The target was the TnpV protein from Vagococcus, possibly a single domain of it, and the binder was a 116-residue nanobody.

Target sequence: MEHSQLSVYETFNQISSSEEATIYWGKYGRLALSCLKEQAPDVYVKLVMTNKLTPWVHETNEWLTAHRLRLLNKALDAAPLPKEASIKEIADHHIKISASLEETITMELINKIQTTSFVSP

Starting nanobody: QVQLVESGGGLVRTGGSLRLSCAASGSDANFGSMKWYRQAPGLQREWIATISPLGKTEYASSVEGRFTGSRENEETVYLYLNNLEPEDTAVYYCEVRFFLTGTDYWGQGTQVTVSS

The predicted pose of the binder on its target:
Amino acid sequence: MEHSQLSVYETFNQISSSEEATIYWGKYGRLALSCLKEQAPDVYVKLVMTNKLTPWVHETNEWLTAHRLRLLNKALDAAPLPKEASIKEIADHHIKISASLEETITMELINKIQTTSFVSP
Amino acid sequence: QVQLVESGGGLVRTGGSLRLSCAASGSDANFGSMKWYRQAPGLQREWIATISPLGKTEYASSVEGRFTGSRENEETVYLYLNNLEPEDTAVYYCEVRFFLTGTDYWGQGTQVTVSS
């Protein structure tokens, strides 16, 4: 039997394929996990090793979902449609806002992951 | 710095009601789930309720049906204590998890005393 000397990258790859199979993601949980693995793989490994990944994913999904609602309300207040707007105009407006919100949320999440000190003593 | 302030405790008779409040403050409004705990004299701290960022609630079986949690906003939650009994006498604590880091912050607690 060989004793493996695993690097952070090798441990990361083994954990990623195994632990993710057991986690319920949620819409923003999938985004958060993808962003965490890409931007801070050492933090990802630490969360798995300390049994904190699942609660982190669930909490992040719930927070981002609530945050999206706050951003949506702000965007609609800032850009109201005229009362005479057609059904098509209303739908196009919401599609445009929704796409912009998803971009904003993704960029905010990446920035927060890059600037946040995780699991600090 | 994050601060949590519980309030609304006091002395009530059996069968009475109270509303507890927990207000979180800090430089950044990144608060996740907010939870209620209590600790009776000589006992271990007991989880009693969780209120998620979306306002979803979960309760310990010991209080389900009698206590109701609600969330006013990202920083503020309430716990409505109904049909209080002497066994509900405890210090009630609020805990908040800071978004992303998962760091937990605790308040100083508010005393609830239920007289017979």

The site was a largely helical surface combining the target's aromatic W56 and W63 with its charged E59, E62, R70 and K112. Numbering ran sequentially along each chain rather than by an antibody scheme. Nothing was measured experimentally: all structures and binding effects were computed. Each mutant was compared with the baseline, the best design up to that point.

## Mutant 1

Swapping G to K at position 32 and P to Y at position 53 reduced predicted binding. In CDR1, G32 had grazed the target's E59 and W63, while P53 in CDR2 had rested against its E62 and W63. The mutant could not be placed reliably. Both larger side chains may have crowded the interface.

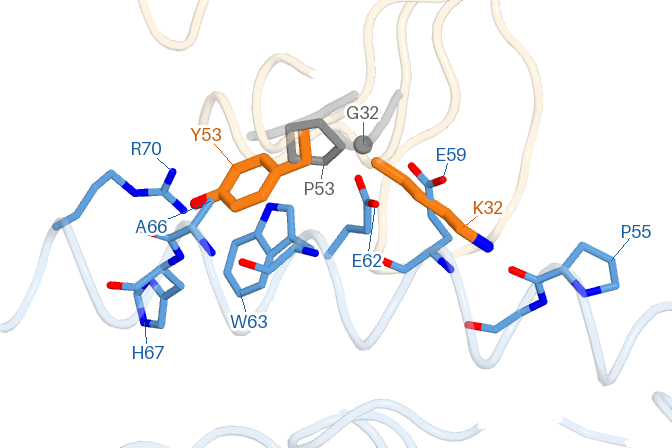
G32K and P53Y, overlaid on the earlier pose near target E59, E62 and W63, with old side chains gray, new ones orange and target residues blue. Only one of the repeated predictions is pictured each time, with dashes for its possible hydrogen bonds; a bond that most other predictions lack is treated as absent in the text.

## Mutant 2

Computed binding went down with G to N at position 32 and S to R at position 52. The binder's S52 had hydrogen-bonded to the target's E62. Arginine could in principle pair with that glutamate, but no dependable pose emerged, leaving the cause unresolved.

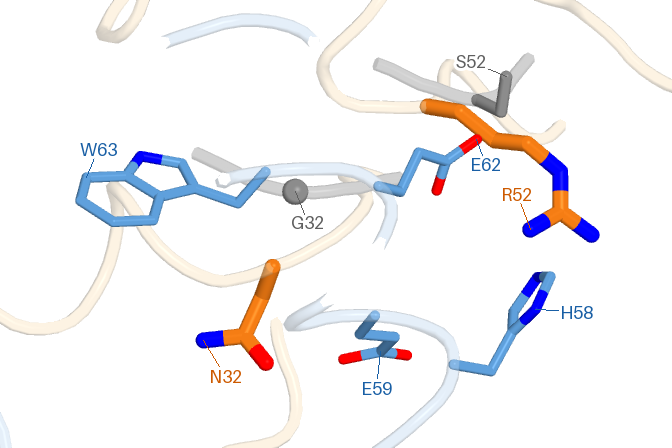
G32N and S52R with target E59, E62 and W63.

## Mutant 3

G to L at position 102 was predicted to improve binding greatly. The CDR3 glycine had made no lasting contact, whereas leucine lay against the target's K52 and W56. The lysine's hydrocarbon stem and the tryptophan ring probably offered it a nonpolar resting place. The binder's E74 and F99 also gained packing against target W63 and E59, respectively. This mutant became the baseline.

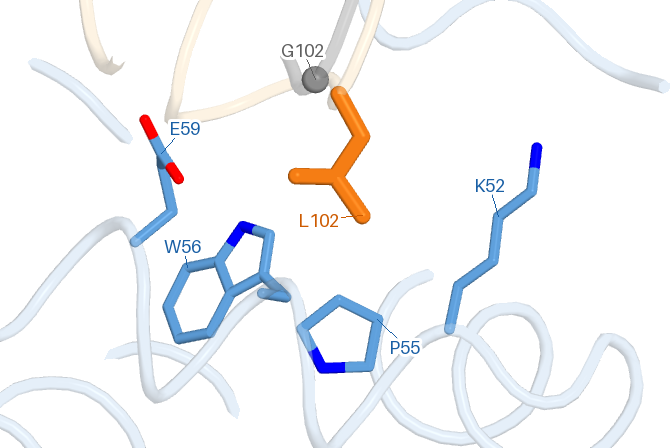
G102L with target K52, P55, W56 and E59.

## Mutant 4

With L to V at position 102, predicted binding fell sharply. Leucine had reached the target's K52 and W56, but the valine mutant's placement was uncertain. Valine, shorter and branched nearer the backbone, may have been unable to span that distance.

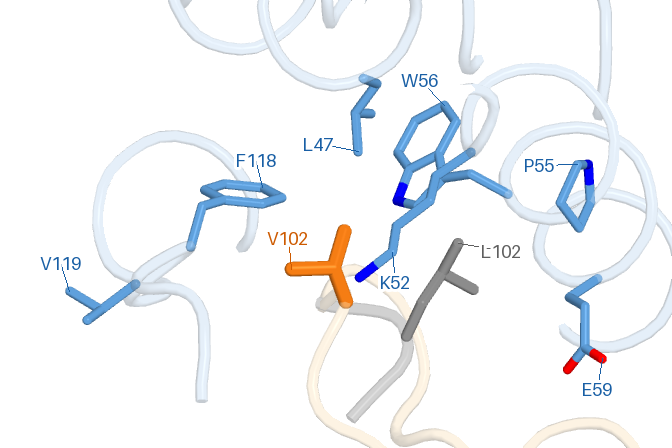
L102V with target residues including K52, W56 and F118.

## Mutant 5

Changing F to E at position 31 greatly reduced predicted binding. The CDR1 phenylalanine had only brushed the target's W63, too little to explain the loss, and the mutant gave no reliable pose. The ring may have supported the loop's shape.

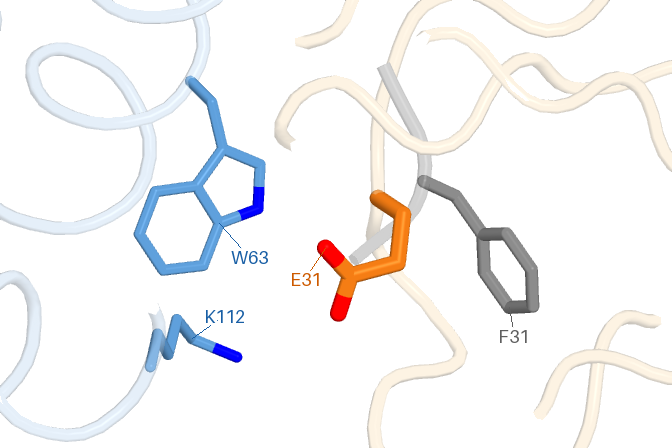
F31E with target W63 and K112.

## Mutant 6

N to Q at position 30 and F to M at position 99 were together predicted to impair binding severely. In the baseline, N30 hydrogen-bonded to the target's K112, and F99 lay against its E59, T60 and W63. The mutant's orientation was unresolved. Either the longer amide or the missing ring could have been responsible.

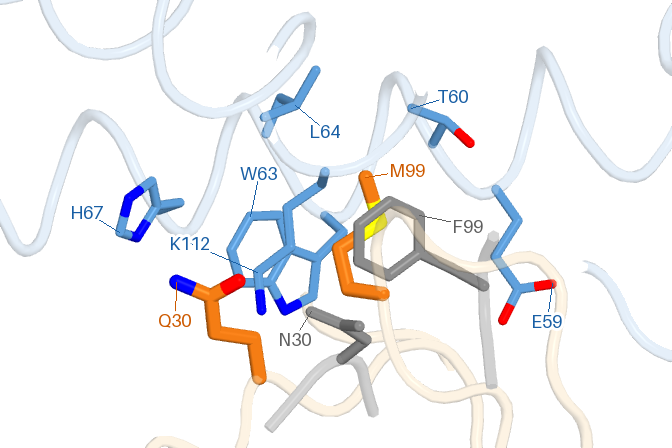
N30Q and F99M with target E59, T60, W63 and K112.

## Mutant 7

For L to E at position 102, computed binding went down steeply. Leucine's fit against the target's K52 and W56 gave way to an uncertain pose. Although glutamate might have paired with the lysine, the result suggested that this patch favored nonpolar contact over charge.

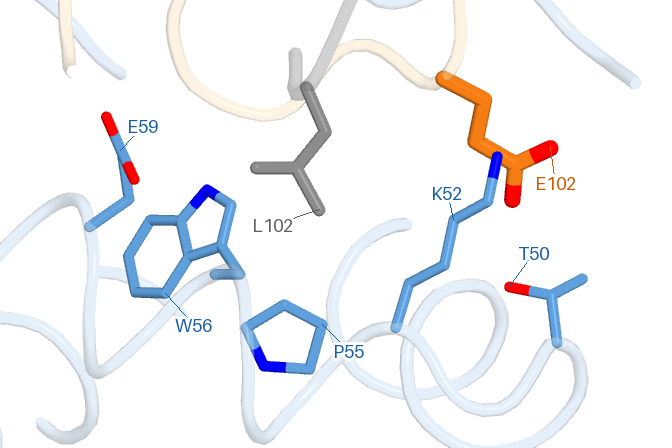
L102E, overlaid on the earlier pose near target K52, W56 and E59.

## Mutant 8

Predicted binding was improved by S to N at position 52. Asparagine kept serine's hydrogen bond to the target's E62 and also packed against that residue. This closer fit apparently outweighed the loss of the salt bridge between the binder's K56 and E62. The swap was carried forward.

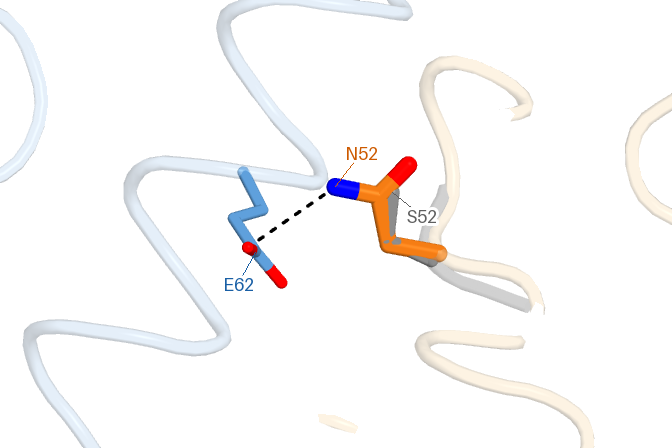
S52N with target E62.

## Mutant 9

Combining L to W at position 100 with Y to F at position 105 lowered computed binding substantially. Tryptophan retained the backbone hydrogen bond to target W56 and the contact with K112, but traded T116 for L109. Position 105 lost a faint touch on target P121, while the binder's N30 replaced its E74 in packing against target W63. The bulky ring may have fitted poorly, though its effect was not isolated.

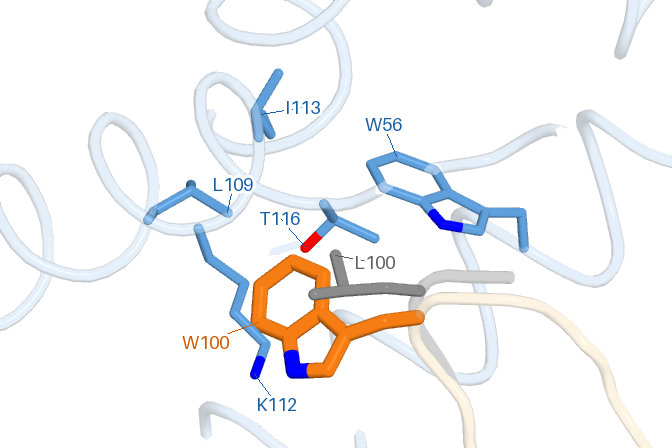
L100W with target W56, L109, K112 and T116.

## Mutant 10

G to L at position 32 with S to M at position 33 was predicted to impair binding heavily. Position 32 lost its light contacts, and methionine gave up serine's backbone hydrogen bond to target E59, merely skimming E62. The nanobody shifted, perhaps displaced by the added bulk. CDR3 gained contacts, including a salt bridge from R97 to target E59, but N30 lost its bond to target K112, and N52 and P53 no longer pressed against target E62.

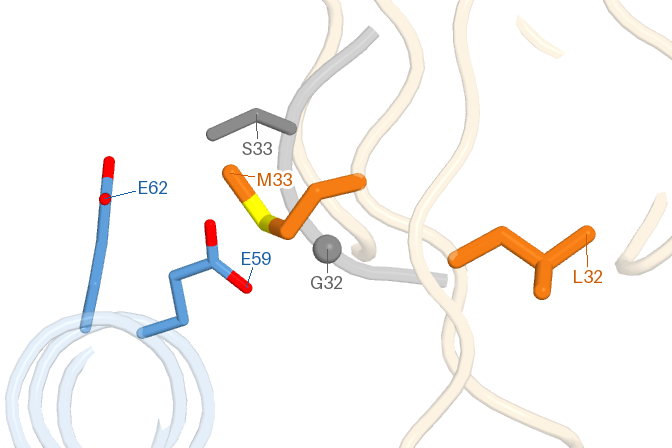
G32L and S33M with target E59 and E62.

## Mutant 11

Computed binding went up with F to N at position 98 and F to W at position 99. Neither residue at 98 engaged the target consistently. W99 kept phenylalanine's contacts with target E59, T60 and W63 and extended to L109 and K112, although the binder's E74 stopped packing against W63. The broader ring was a plausible cause, but was not tested alone. Both swaps entered the baseline.

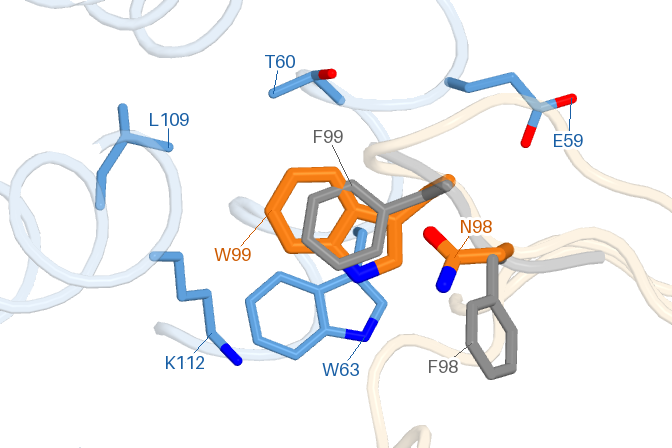
F98N and F99W with target E59, T60, W63, L109 and K112.

## Mutant 12

A to S at position 29 and K to R at position 56 left predicted binding essentially unchanged. Serine added only a glancing contact with target K112, and neither basic residue at 56 held on to the target. The baseline was retained.

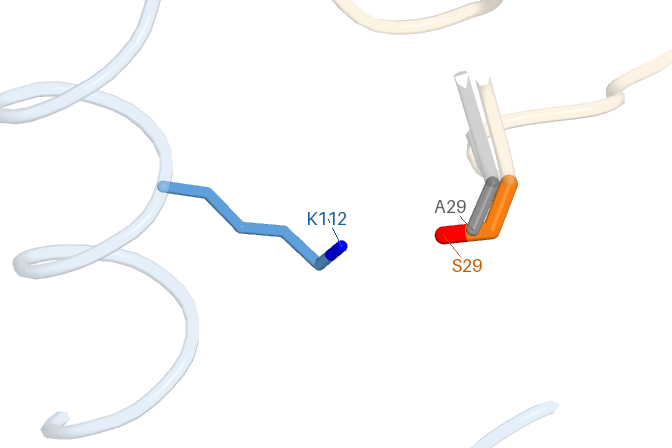
A29S with target K112.

## Mutant 13

After E to K at position 58, computed binding stayed about level. This CDR2 position lacked a persistent target contact with either charge, which probably explained its indifference. The swap was not kept.

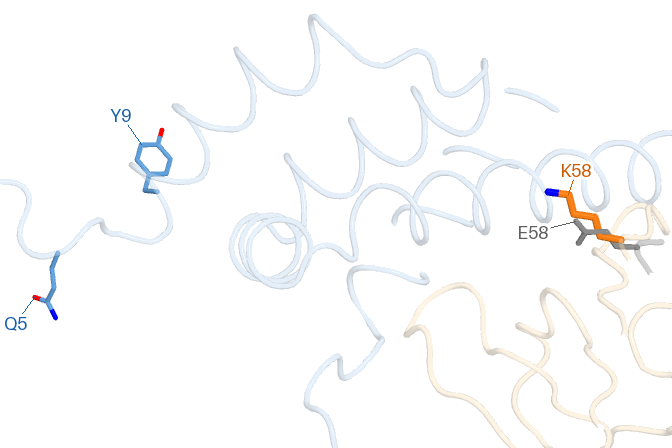
E58K with target Q5 and Y9.

## Mutant 14

On its own, K to R at position 56 made no appreciable difference to predicted binding. Like lysine in this baseline, arginine found no stable partner on the target, and it was not adopted.

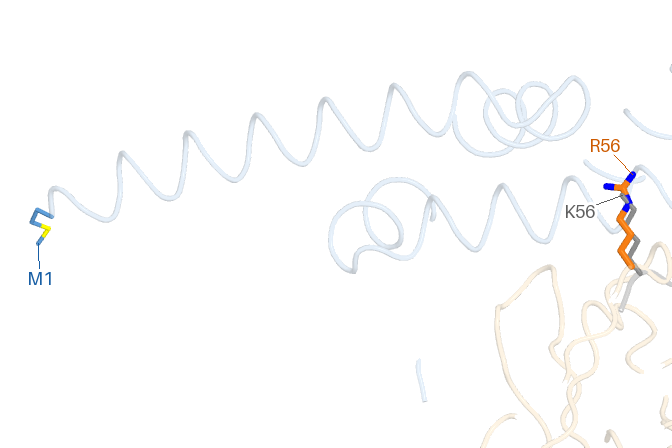
K56R with target M1.

## Mutant 15

S to P at position 33 and D to N at position 104 improved predicted binding. Proline gave up a hydrogen bond to target E59 and only lightly met E59 and E62, while position 104 remained unengaged. The contacts did not explain the gain. A stiffer CDR1 or less negative charge facing an acidic site might have contributed. Both swaps were carried forward.

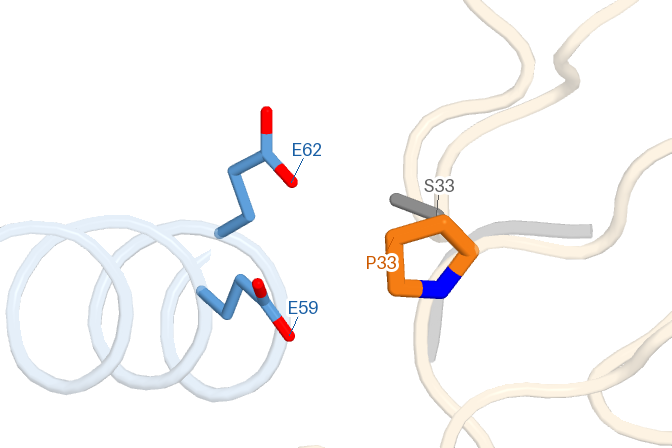
S33P with target E59 and E62.

## Mutant 16

Predicted binding was markedly reduced by N to K at position 30 with L to A at position 102. Lysine lay against target W63 instead of hydrogen-bonding to K112, whose like charge may have repelled it. Alanine lost leucine's contacts with target K52 and W56, consistent with a need for reach, and the binder's L100 parted from target F118. The two swaps' contributions could not be separated.

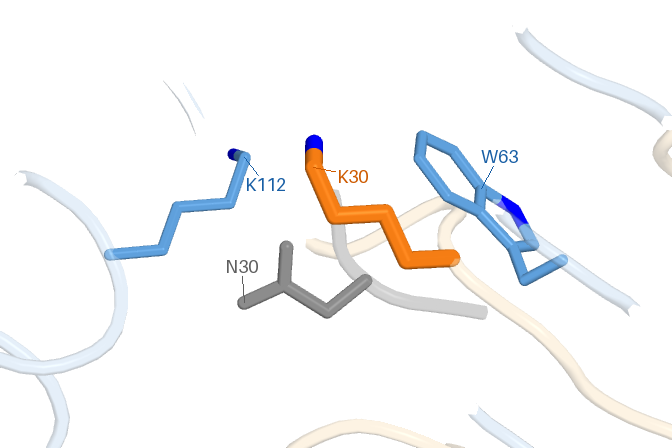
N30K with target W63 and K112.

## Mutant 17

With P to F at position 33 and P to A at position 53, predicted binding was practically unchanged. Phenylalanine settled against target E59, alanine preserved proline's contacts with target E62 and W63, and the binder's F31 gained a backbone hydrogen bond to W63. These additions brought no net benefit, so the baseline stood.

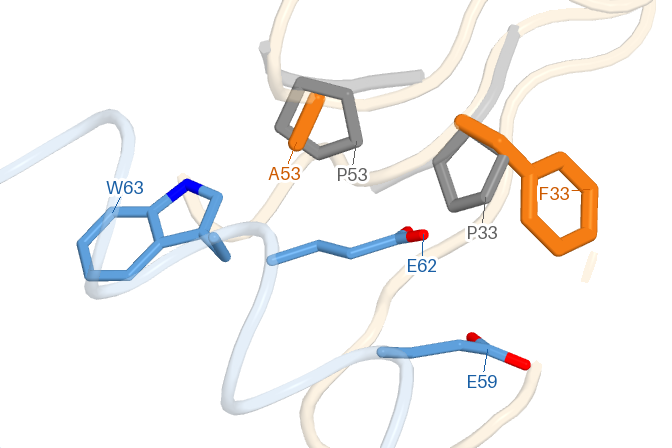
P33F and P53A near target E59, E62 and W63, with the old binder overlaid on the new pose.

## The resulting design

Mutant 15 was the best overall, with a confidently modelled interface and far better predicted binding than the start. It carried S33P, S52N, F98N, F99W, G102L and D104N.

Final nanobody: QVQLVESGGGLVRTGGSLRLSCAASGSDANFGPMKWYRQAPGLQREWIATINPLGKTEYASSVEGRFTGSRENEETVYLYLNNLEPEDTAVYYCEVRNWLTLTNYWGQGTQVTVSS

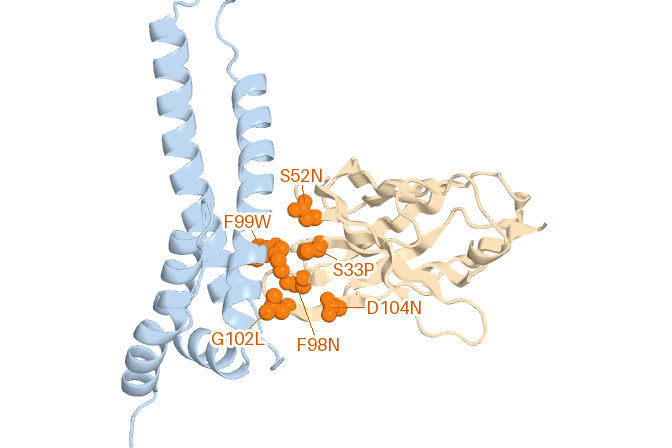
The final complex, with the target pale blue, the binder pale orange and side chains differing from the start as orange spheres.

The predictions favored nonpolar contact from CDR3: leucine at 102 against target K52 and W56, a broad aromatic at 99 spanning target E59, T60, W63, L109 and K112, and leucine at 100 against target K112, T116 and F118, with its backbone bonded to W56. In CDR2, they favored asparagine at 52 for target E62 and a compact residue at 53 for E62 and W63. Other polar anchors were N30 to target K112, R97 to target E59, and framework E74 to target W63 and R70, while L54 covered target T65 and A66. Of these, only N30 was varied.

The predictions argued against short or charged residues at 102 and glutamate at 31. Replacing G32 or N30, enlarging L100, and placing arginine at 52 or tyrosine at 53 also looked unfavorable, although each was tested only alongside another swap.